# Mutating a minibinder against a Gordonia LuxR family regulator

The target is a LuxR family transcriptional regulator from Gordonia.

Target sequence: MTNAIVREHYSSPVLSDREVDVLVRWVADRPMREIARDLFITDATVRTHLVRIRGKYRAAGRPATTKIALLVRAIEDGYTTINEIAASVGRANAPAAQPCDGAVRRPGRLAG

Starting binder: SKSLKEKFEEEAERIGFDFEVDASEVAEDKEKLKKEFDKLEKRAEKFRKKLEKSGVSEEEKKELNEILEIGESIKEAYEKKYINP

A model of the two together, with the target as the first chain:
């Protein structure tokens, strides 16, 4: 019996903006050093954020004890999408031929 | 301040997470990976001893141990691949 949705009342964890920034990069399979560099924090701080995020999901009754589980949570809560993850995976599996900073077909680019 | 359960949850999540990170970041260096797994295994054992002496419920202990077991499964998979293929 899995009617948890009805009794959960959308028990979404409260993630800070920084936690979201870390989460979406982690579940997109970015190495921790790259996440830390991108966000101007240490590798240890990235780890602490991810531990805290996992703890928040557990406290909300929605445990996420693996990267895959955490990815599911991030998609469920709208922090990332299947398309964003697919793009990241495609880039990792492709030859390192297209590091273009602006050649992508994406209007409104916000990459930092 | 954090409850006793929250403190144990945070440490268990950190240990389990560090297994996953070490497997992904040092997987190409077998000797380095083994050293990192050794350190994490010792942390996990120390954590389990503290958890057993704590007042945390048996249900909470089960959940917290599951976090560590997932991390240790990652370690075992990598050891089997590199040490005992």

All structures and outcomes here are computed predictions, with no experimental check.

## Glu9Met/Glu13Trp/Phe17Tyr/Val21Tyr

Introduce Glu9Met/Glu13Trp/Phe17Tyr/Val21Tyr and you get a decline in predicted binding, so the starting binder remains the working design. On the binder's first helix, Glu13 forms a salt bridge with the target's Arg58, while Phe17 and Val21 both touch its Trp26 and Met32. The mutant cannot be placed reliably. Lost charge or added bulk could be responsible.

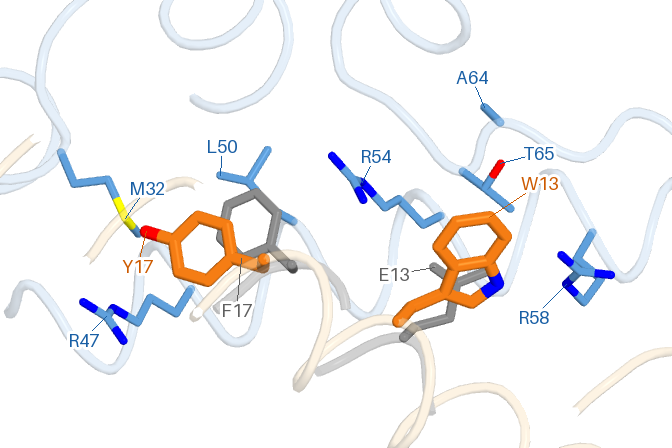
Phe17Tyr and Glu13Trp near target Met32, Arg47, Arg54 and Arg58, with old side chains gray, new ones orange and target residues blue. Throughout, dashed lines are the polar contacts of just the one model drawn; the text counts only contacts that most of the models share.

## Glu20Tyr

In the Glu20Tyr mutant, predicted recognition is poorer than in the working design. Glu20, also on helix 1, pairs with the target's Arg54 and hydrogen-bonds to its Lys67 backbone. Neutral tyrosine cannot keep the salt bridge, which may be why no dependable pose emerges here.

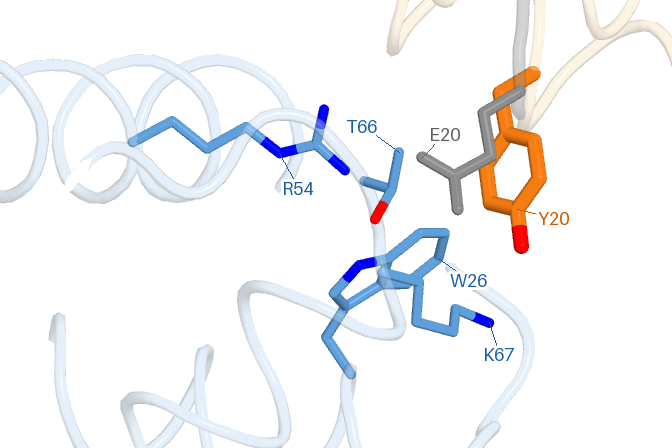
Glu20Tyr overlaid on the earlier pose, near target Arg54, Thr66 and Lys67.

## Glu9Asp

Glu9Asp reduces modelled target engagement relative to the working design. Binder Glu9 has no steady contact to lose, yet the mutant's placement is uncertain. The contacts don't explain this one.

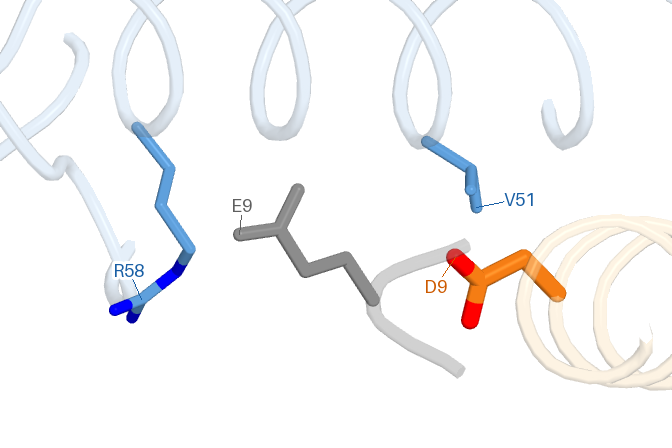
Glu9Asp overlaid on the earlier pose, near target Val51 and Arg58.

## Ser3Val/Glu20Tyr/Ile70Glu

Here is the call for Ser3Val/Glu20Tyr/Ile70Glu: predicted binding is sharply up, and this becomes the working design. On helix 3, Ile70 rested against the target's Thr65, whereas Glu70 forms a salt bridge with its Arg58. Tyr20 gives up the target's Arg54 but lies against Thr66 and keeps the Lys67 backbone hydrogen bond. Val3 makes no steady contact.

Elsewhere, binder Glu10 gains a salt bridge to target Arg52 and binder Glu13 reaches target Val51. Binder Val21 and Glu25 lose touch with target Trp26 and Met32, respectively. Since Glu20Tyr alone fared worse, the gain apparently needs at least one of its companions.

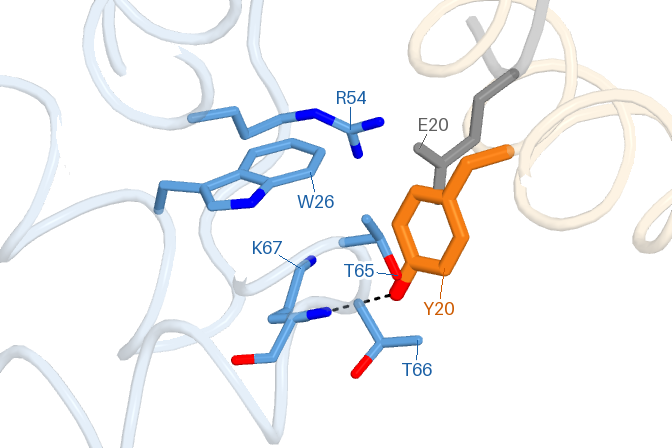
Glu20Tyr beside target Arg54, Thr66 and Lys67.

## Glu70Ser

In terms of predicted binding, Glu70Ser is a big step backward from the working design. Short, uncharged serine loses the salt bridge to the target's Arg58 and only grazes its Thr65. The binder shifts: its Tyr20 meets target Trp26, but its Glu10 lets go of target Arg52. This suggests that Glu70 helps anchor the whole pose.

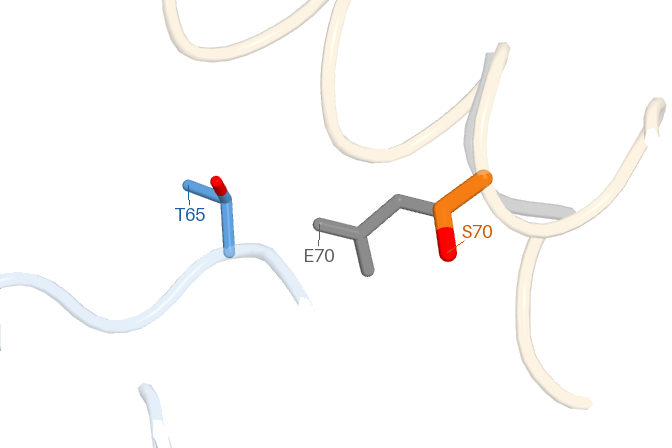
Glu70Ser near target Thr65, with the old binder overlaid on the new pose.

## Tyr20Asn/Val21Ile/Glu70Ser

Make Tyr20Asn/Val21Ile/Glu70Ser and you get a steep fall in predicted binding, with no reliable pose. The mutant removes the ring lying on the target's Thr66 and enlarges the side chain touching its Met32. Glu70Ser was already very costly alone, so we learn little about the other two.

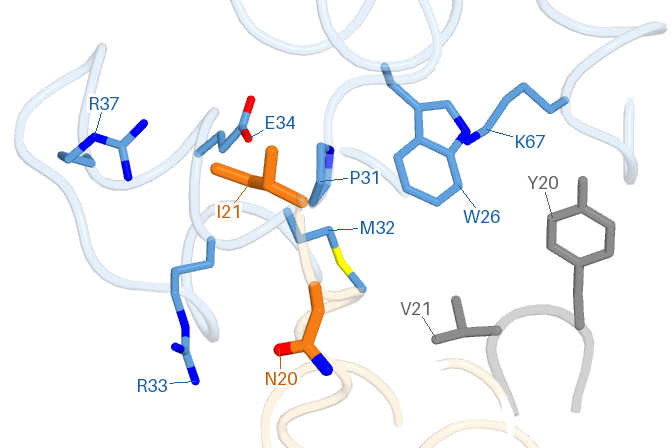
Tyr20Asn and Val21Ile overlaid on the earlier pose, near target Trp26, Met32 and Lys67.

## Tyr20Asp

With Tyr20Asp, computed recognition is far poorer than in the working design, and the binder's position is unresolved. Both glutamate and tyrosine have reached the target's Lys67 backbone from here. Aspartate may be too short to do so, and it has no ring to cover the target's Thr66.

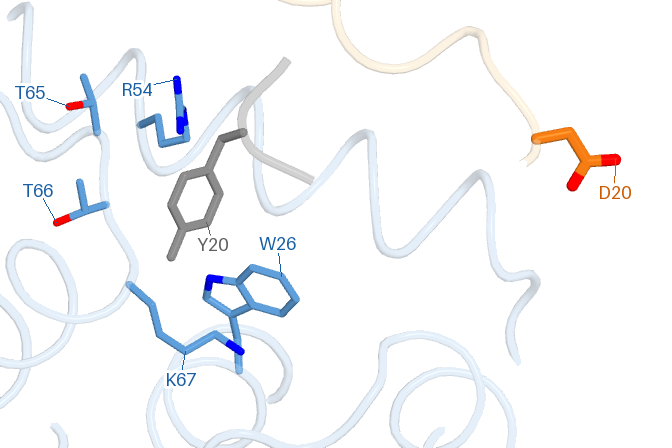
Tyr20Asp overlaid on the earlier pose, near target Thr66 and Lys67.

## Glu13Arg/Phe17Ile/Ile67Val

Glu13Arg/Phe17Ile/Ile67Val greatly reduces predicted engagement. In the working design, Glu13 pairs with the target's Arg54 and Arg58, so an arginine here would probably be repelled. The other mutations shrink Phe17, with its broad contact, and the binder's Ile67, which leans on target Arg58. No trustworthy pose remains to show which matters most.

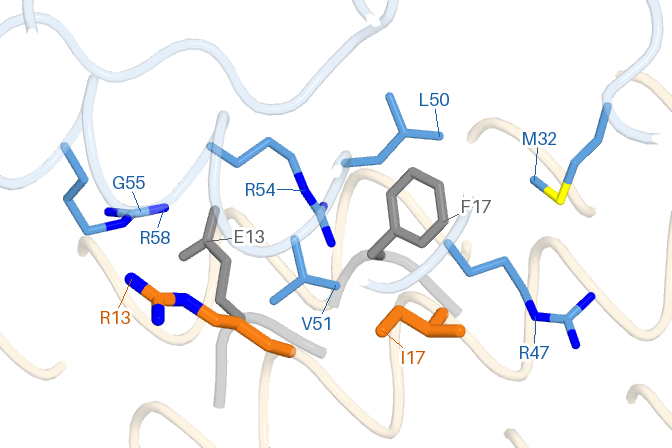
Phe17Ile and Glu13Arg near target Leu50, Val51, Arg54 and Arg58.

## Glu10Pro/Glu13Lys/Phe17Met/Glu28Val

For Glu10Pro/Glu13Lys/Phe17Met/Glu28Val, predicted binding is way down, and the model settles on no clear pose. Proline removes the salt bridge to the target's Arg52 and may kink helix 1. Lysine puts positive charge beside the target's arginines, and methionine lacks Phe17's flat ring. Binder Glu28, in a loop, had no steady contact.

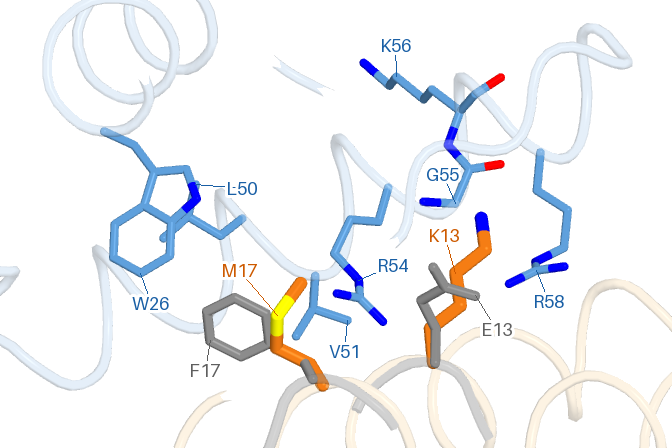
Phe17Met and Glu13Lys overlaid on the earlier pose, near target Trp26, Arg54 and Arg58.

## Gly16Ser

Gly16Ser improves predicted binding and is carried into the working design. Both residues merely brush the target's Arg54, so contacts don't account for the gain. Glycine is unusually flexible, and replacing it may steady helix 1 right next to Phe17.

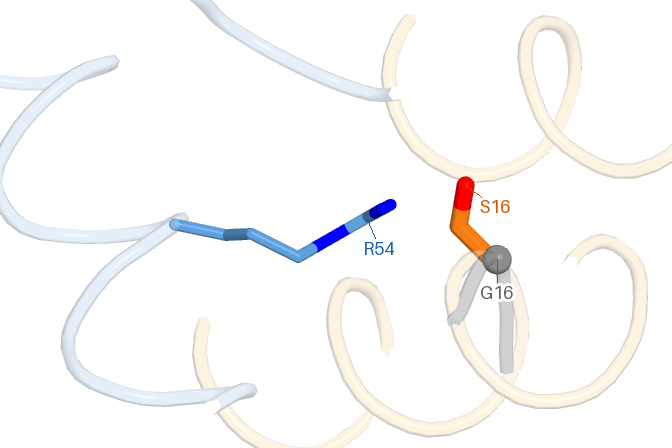
Gly16Ser beside target Arg54.

## Glu9Asp/Ser16Glu/Phe17Tyr/Ile67Asp

Introduce Glu9Asp/Ser16Glu/Phe17Tyr/Ile67Asp and you get a large drop in modelled binding. Binder positions 9 and 16 only skimmed the target. Tyr17 brings a hydroxyl toward the target's hydrophobic Trp26, Leu50 and Val51, while Asp67 replaces a nonpolar contact with its Arg58. The pose is uncertain, but adding acids evidently doesn't guarantee a gain on this basic surface.

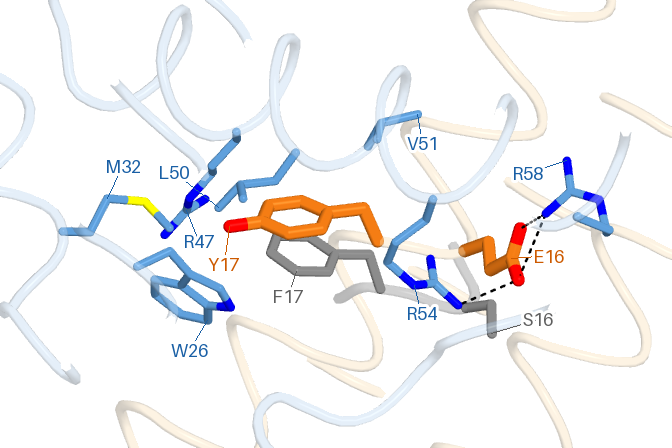
Phe17Tyr and Ser16Glu near target Trp26, Leu50, Val51 and Arg54.

## Glu10Leu/Tyr20Arg/Glu70Arg

In the Glu10Leu/Tyr20Arg/Glu70Arg mutant, predicted recognition is much poorer than in the working design. The acids that paired with the target's Arg52 and Arg58 are gone, and new positive charges sit where the binder met its Arg58 and Lys67. Repulsion plausibly contributes to the lack of a convincing pose.

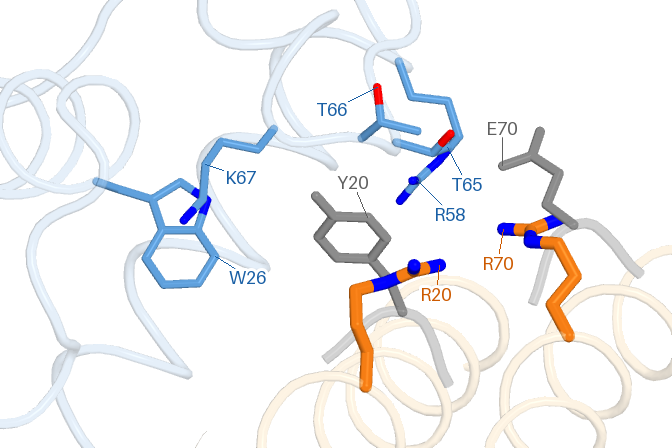
Tyr20Arg and Glu70Arg near target Arg58, Thr66 and Lys67.

## Arg14Asn/Lys32Asn/Ile67Leu

Arg14Asn/Lys32Asn/Ile67Leu strongly reduces computed engagement and leaves the placement in doubt. Binder Arg14 hydrogen-bonds to the target's Thr48 and lies along its Val51, a reach asparagine probably cannot match. Leu67 also reshapes the side chain that met target Arg58. Binder Lys32, on helix 2, had no steady contact.

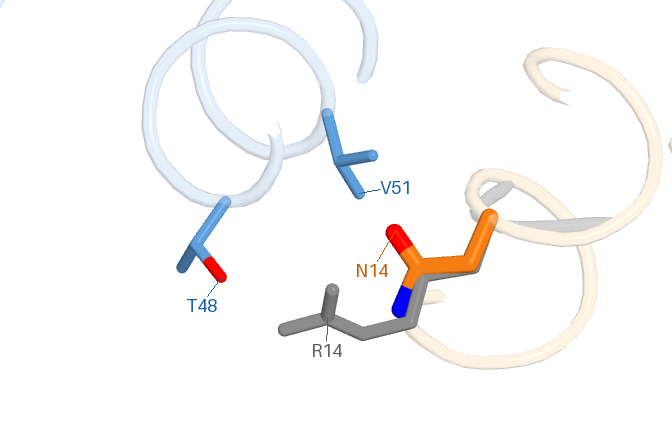
Arg14Asn overlaid on the earlier pose, near target Thr48 and Val51.

## Arg14Met

The call for Arg14Met is that predicted binding is down. Methionine keeps the nonpolar contact with the target's Val51 but loses its Thr48, hydrogen bond included. Binder Glu13 also slips off target Val51. Arginine's polar tip therefore seems to add something that a greasy chain alone cannot.

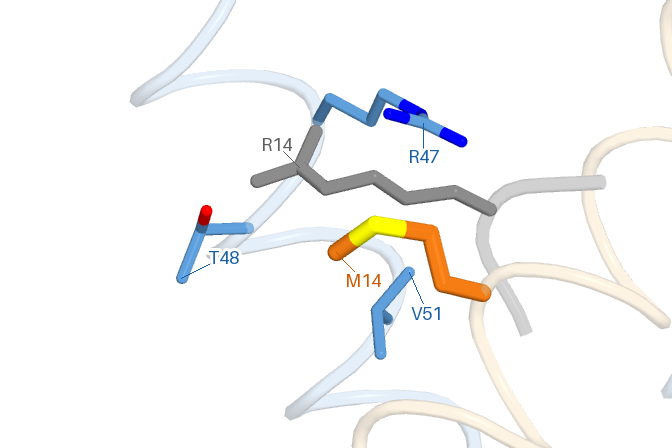
Arg14Met near target Arg47, Thr48 and Val51.

## Glu9Ile/Arg14Tyr/Ser16Met/Phe17Tyr

For predicted binding, Glu9Ile/Arg14Tyr/Ser16Met/Phe17Tyr is a long step back from the working design. Two peripheral binder positions turn hydrophobic, and tyrosines replace Arg14 and Phe17, which both touch the target's Val51. Crowding there is possible, though without a credible pose that is a guess.

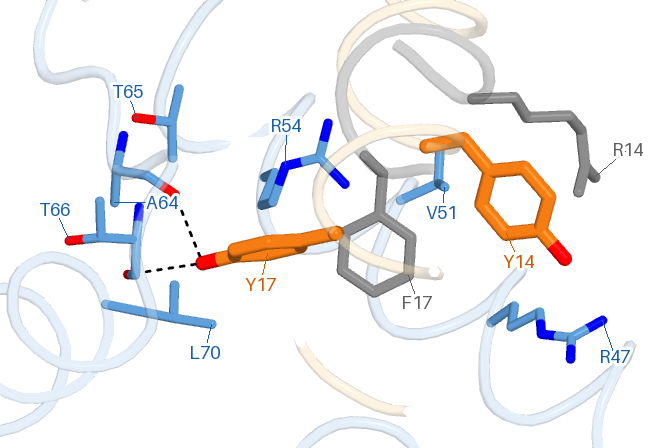
Phe17Tyr and Arg14Tyr near target Arg47, Val51 and Arg54.

## Arg14Asn/Phe17Tyr/Gly71Ala

Try Arg14Asn/Phe17Tyr/Gly71Ala and you get a large decline in predicted binding, with no settled pose. Binder Gly71 had no steady contact, so the likelier causes are losing arginine's reach to the target's Thr48 or adding a hydroxyl near its Leu50 and Val51. This mutant cannot separate them.

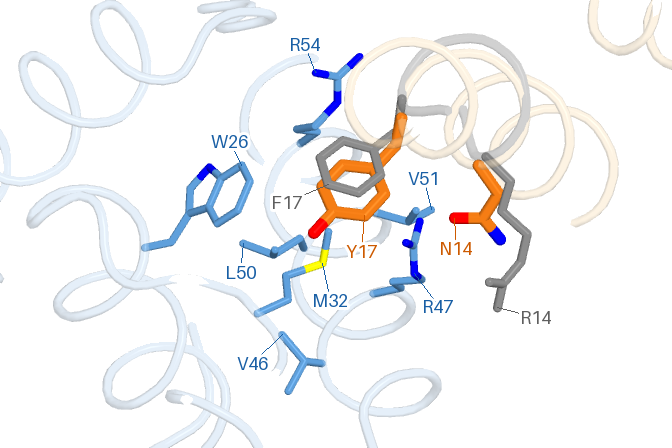
Phe17Tyr and Arg14Asn overlaid on the earlier pose, near target Trp26, Leu50 and Val51.

## Lys2Gln/Glu9Asp/Asp22Asn/Ile74Val

In the Lys2Gln/Glu9Asp/Asp22Asn/Ile74Val mutant, predicted recognition is improved, making it the new working design. Glu9 had lightly touched the target's Arg58, and none of the new residues makes a steady contact, so the contacts offer no explanation. Glu9Asp alone hurt the starting binder, which suggests that its effect depends on context or is outweighed here.

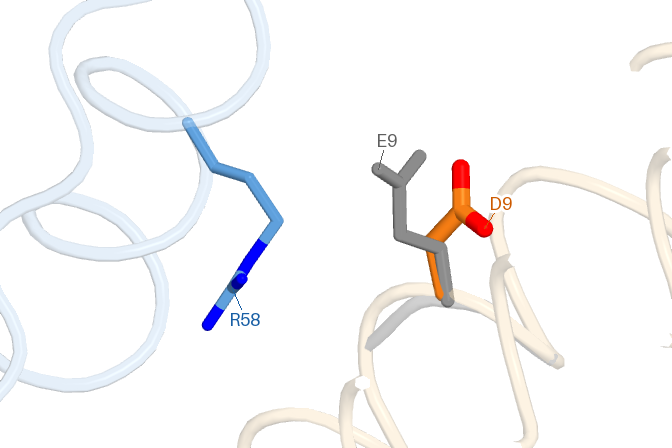
Glu9Asp near target Arg58.

## What the target wants

That last mutant is the best overall, with a confidently modelled interface and much better predicted binding than the start. It carries Lys2Gln/Ser3Val/Glu9Asp/Gly16Ser/Glu20Tyr/Asp22Asn/Ile70Glu/Ile74Val.

Final binder: SQVLKEKFDEEAERISFDFYVNASEVAEDKEKLKKEFDKLEKRAEKFRKKLEKSGVSEEEKKELNEILEEGESVKEAYEKKYINP

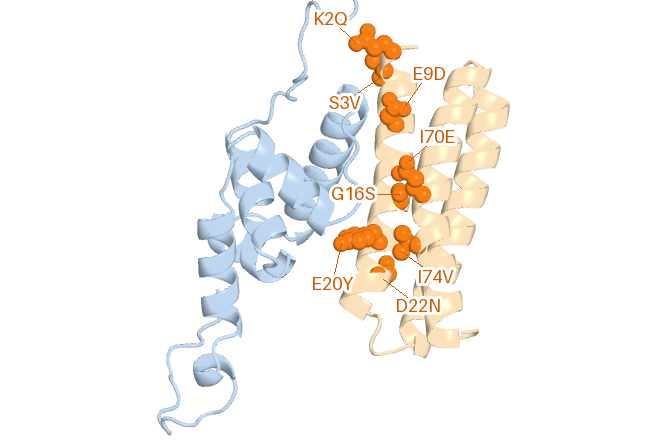
The final complex, with the target pale blue, the binder pale orange and side chains that differ from the start as orange spheres.

The predictions favor a hydrophobic center surrounded by well-placed acids. Binder Phe17 is that center, touching the target's Trp26, Met32, Arg47, Leu50, Val51 and Arg54. Every mutant replacing it fares worse, although it is never changed alone. Binder Val21 and Ile67 add nonpolar contacts with target Met32 and Arg58, respectively.

The binder's acids meet the target's arginines: Glu10 with Arg52, Glu13 with Arg54 and Arg58, Asp18 with Arg47, and Glu70 with Arg58. Of these, only Glu70 is tested by a single mutation, and its loss is predicted to be severe.

The predictions also favor binder Arg14 for its hydrogen bond to target Thr48, and serine over glycine at binder position 16. In the improved design, they favor Tyr20 for reaching target Thr66 and the Lys67 backbone. They argue against positive charge in place of the binder's interface acids, short side chains at its positions 20 and 70, and replacing Phe17 or Arg14.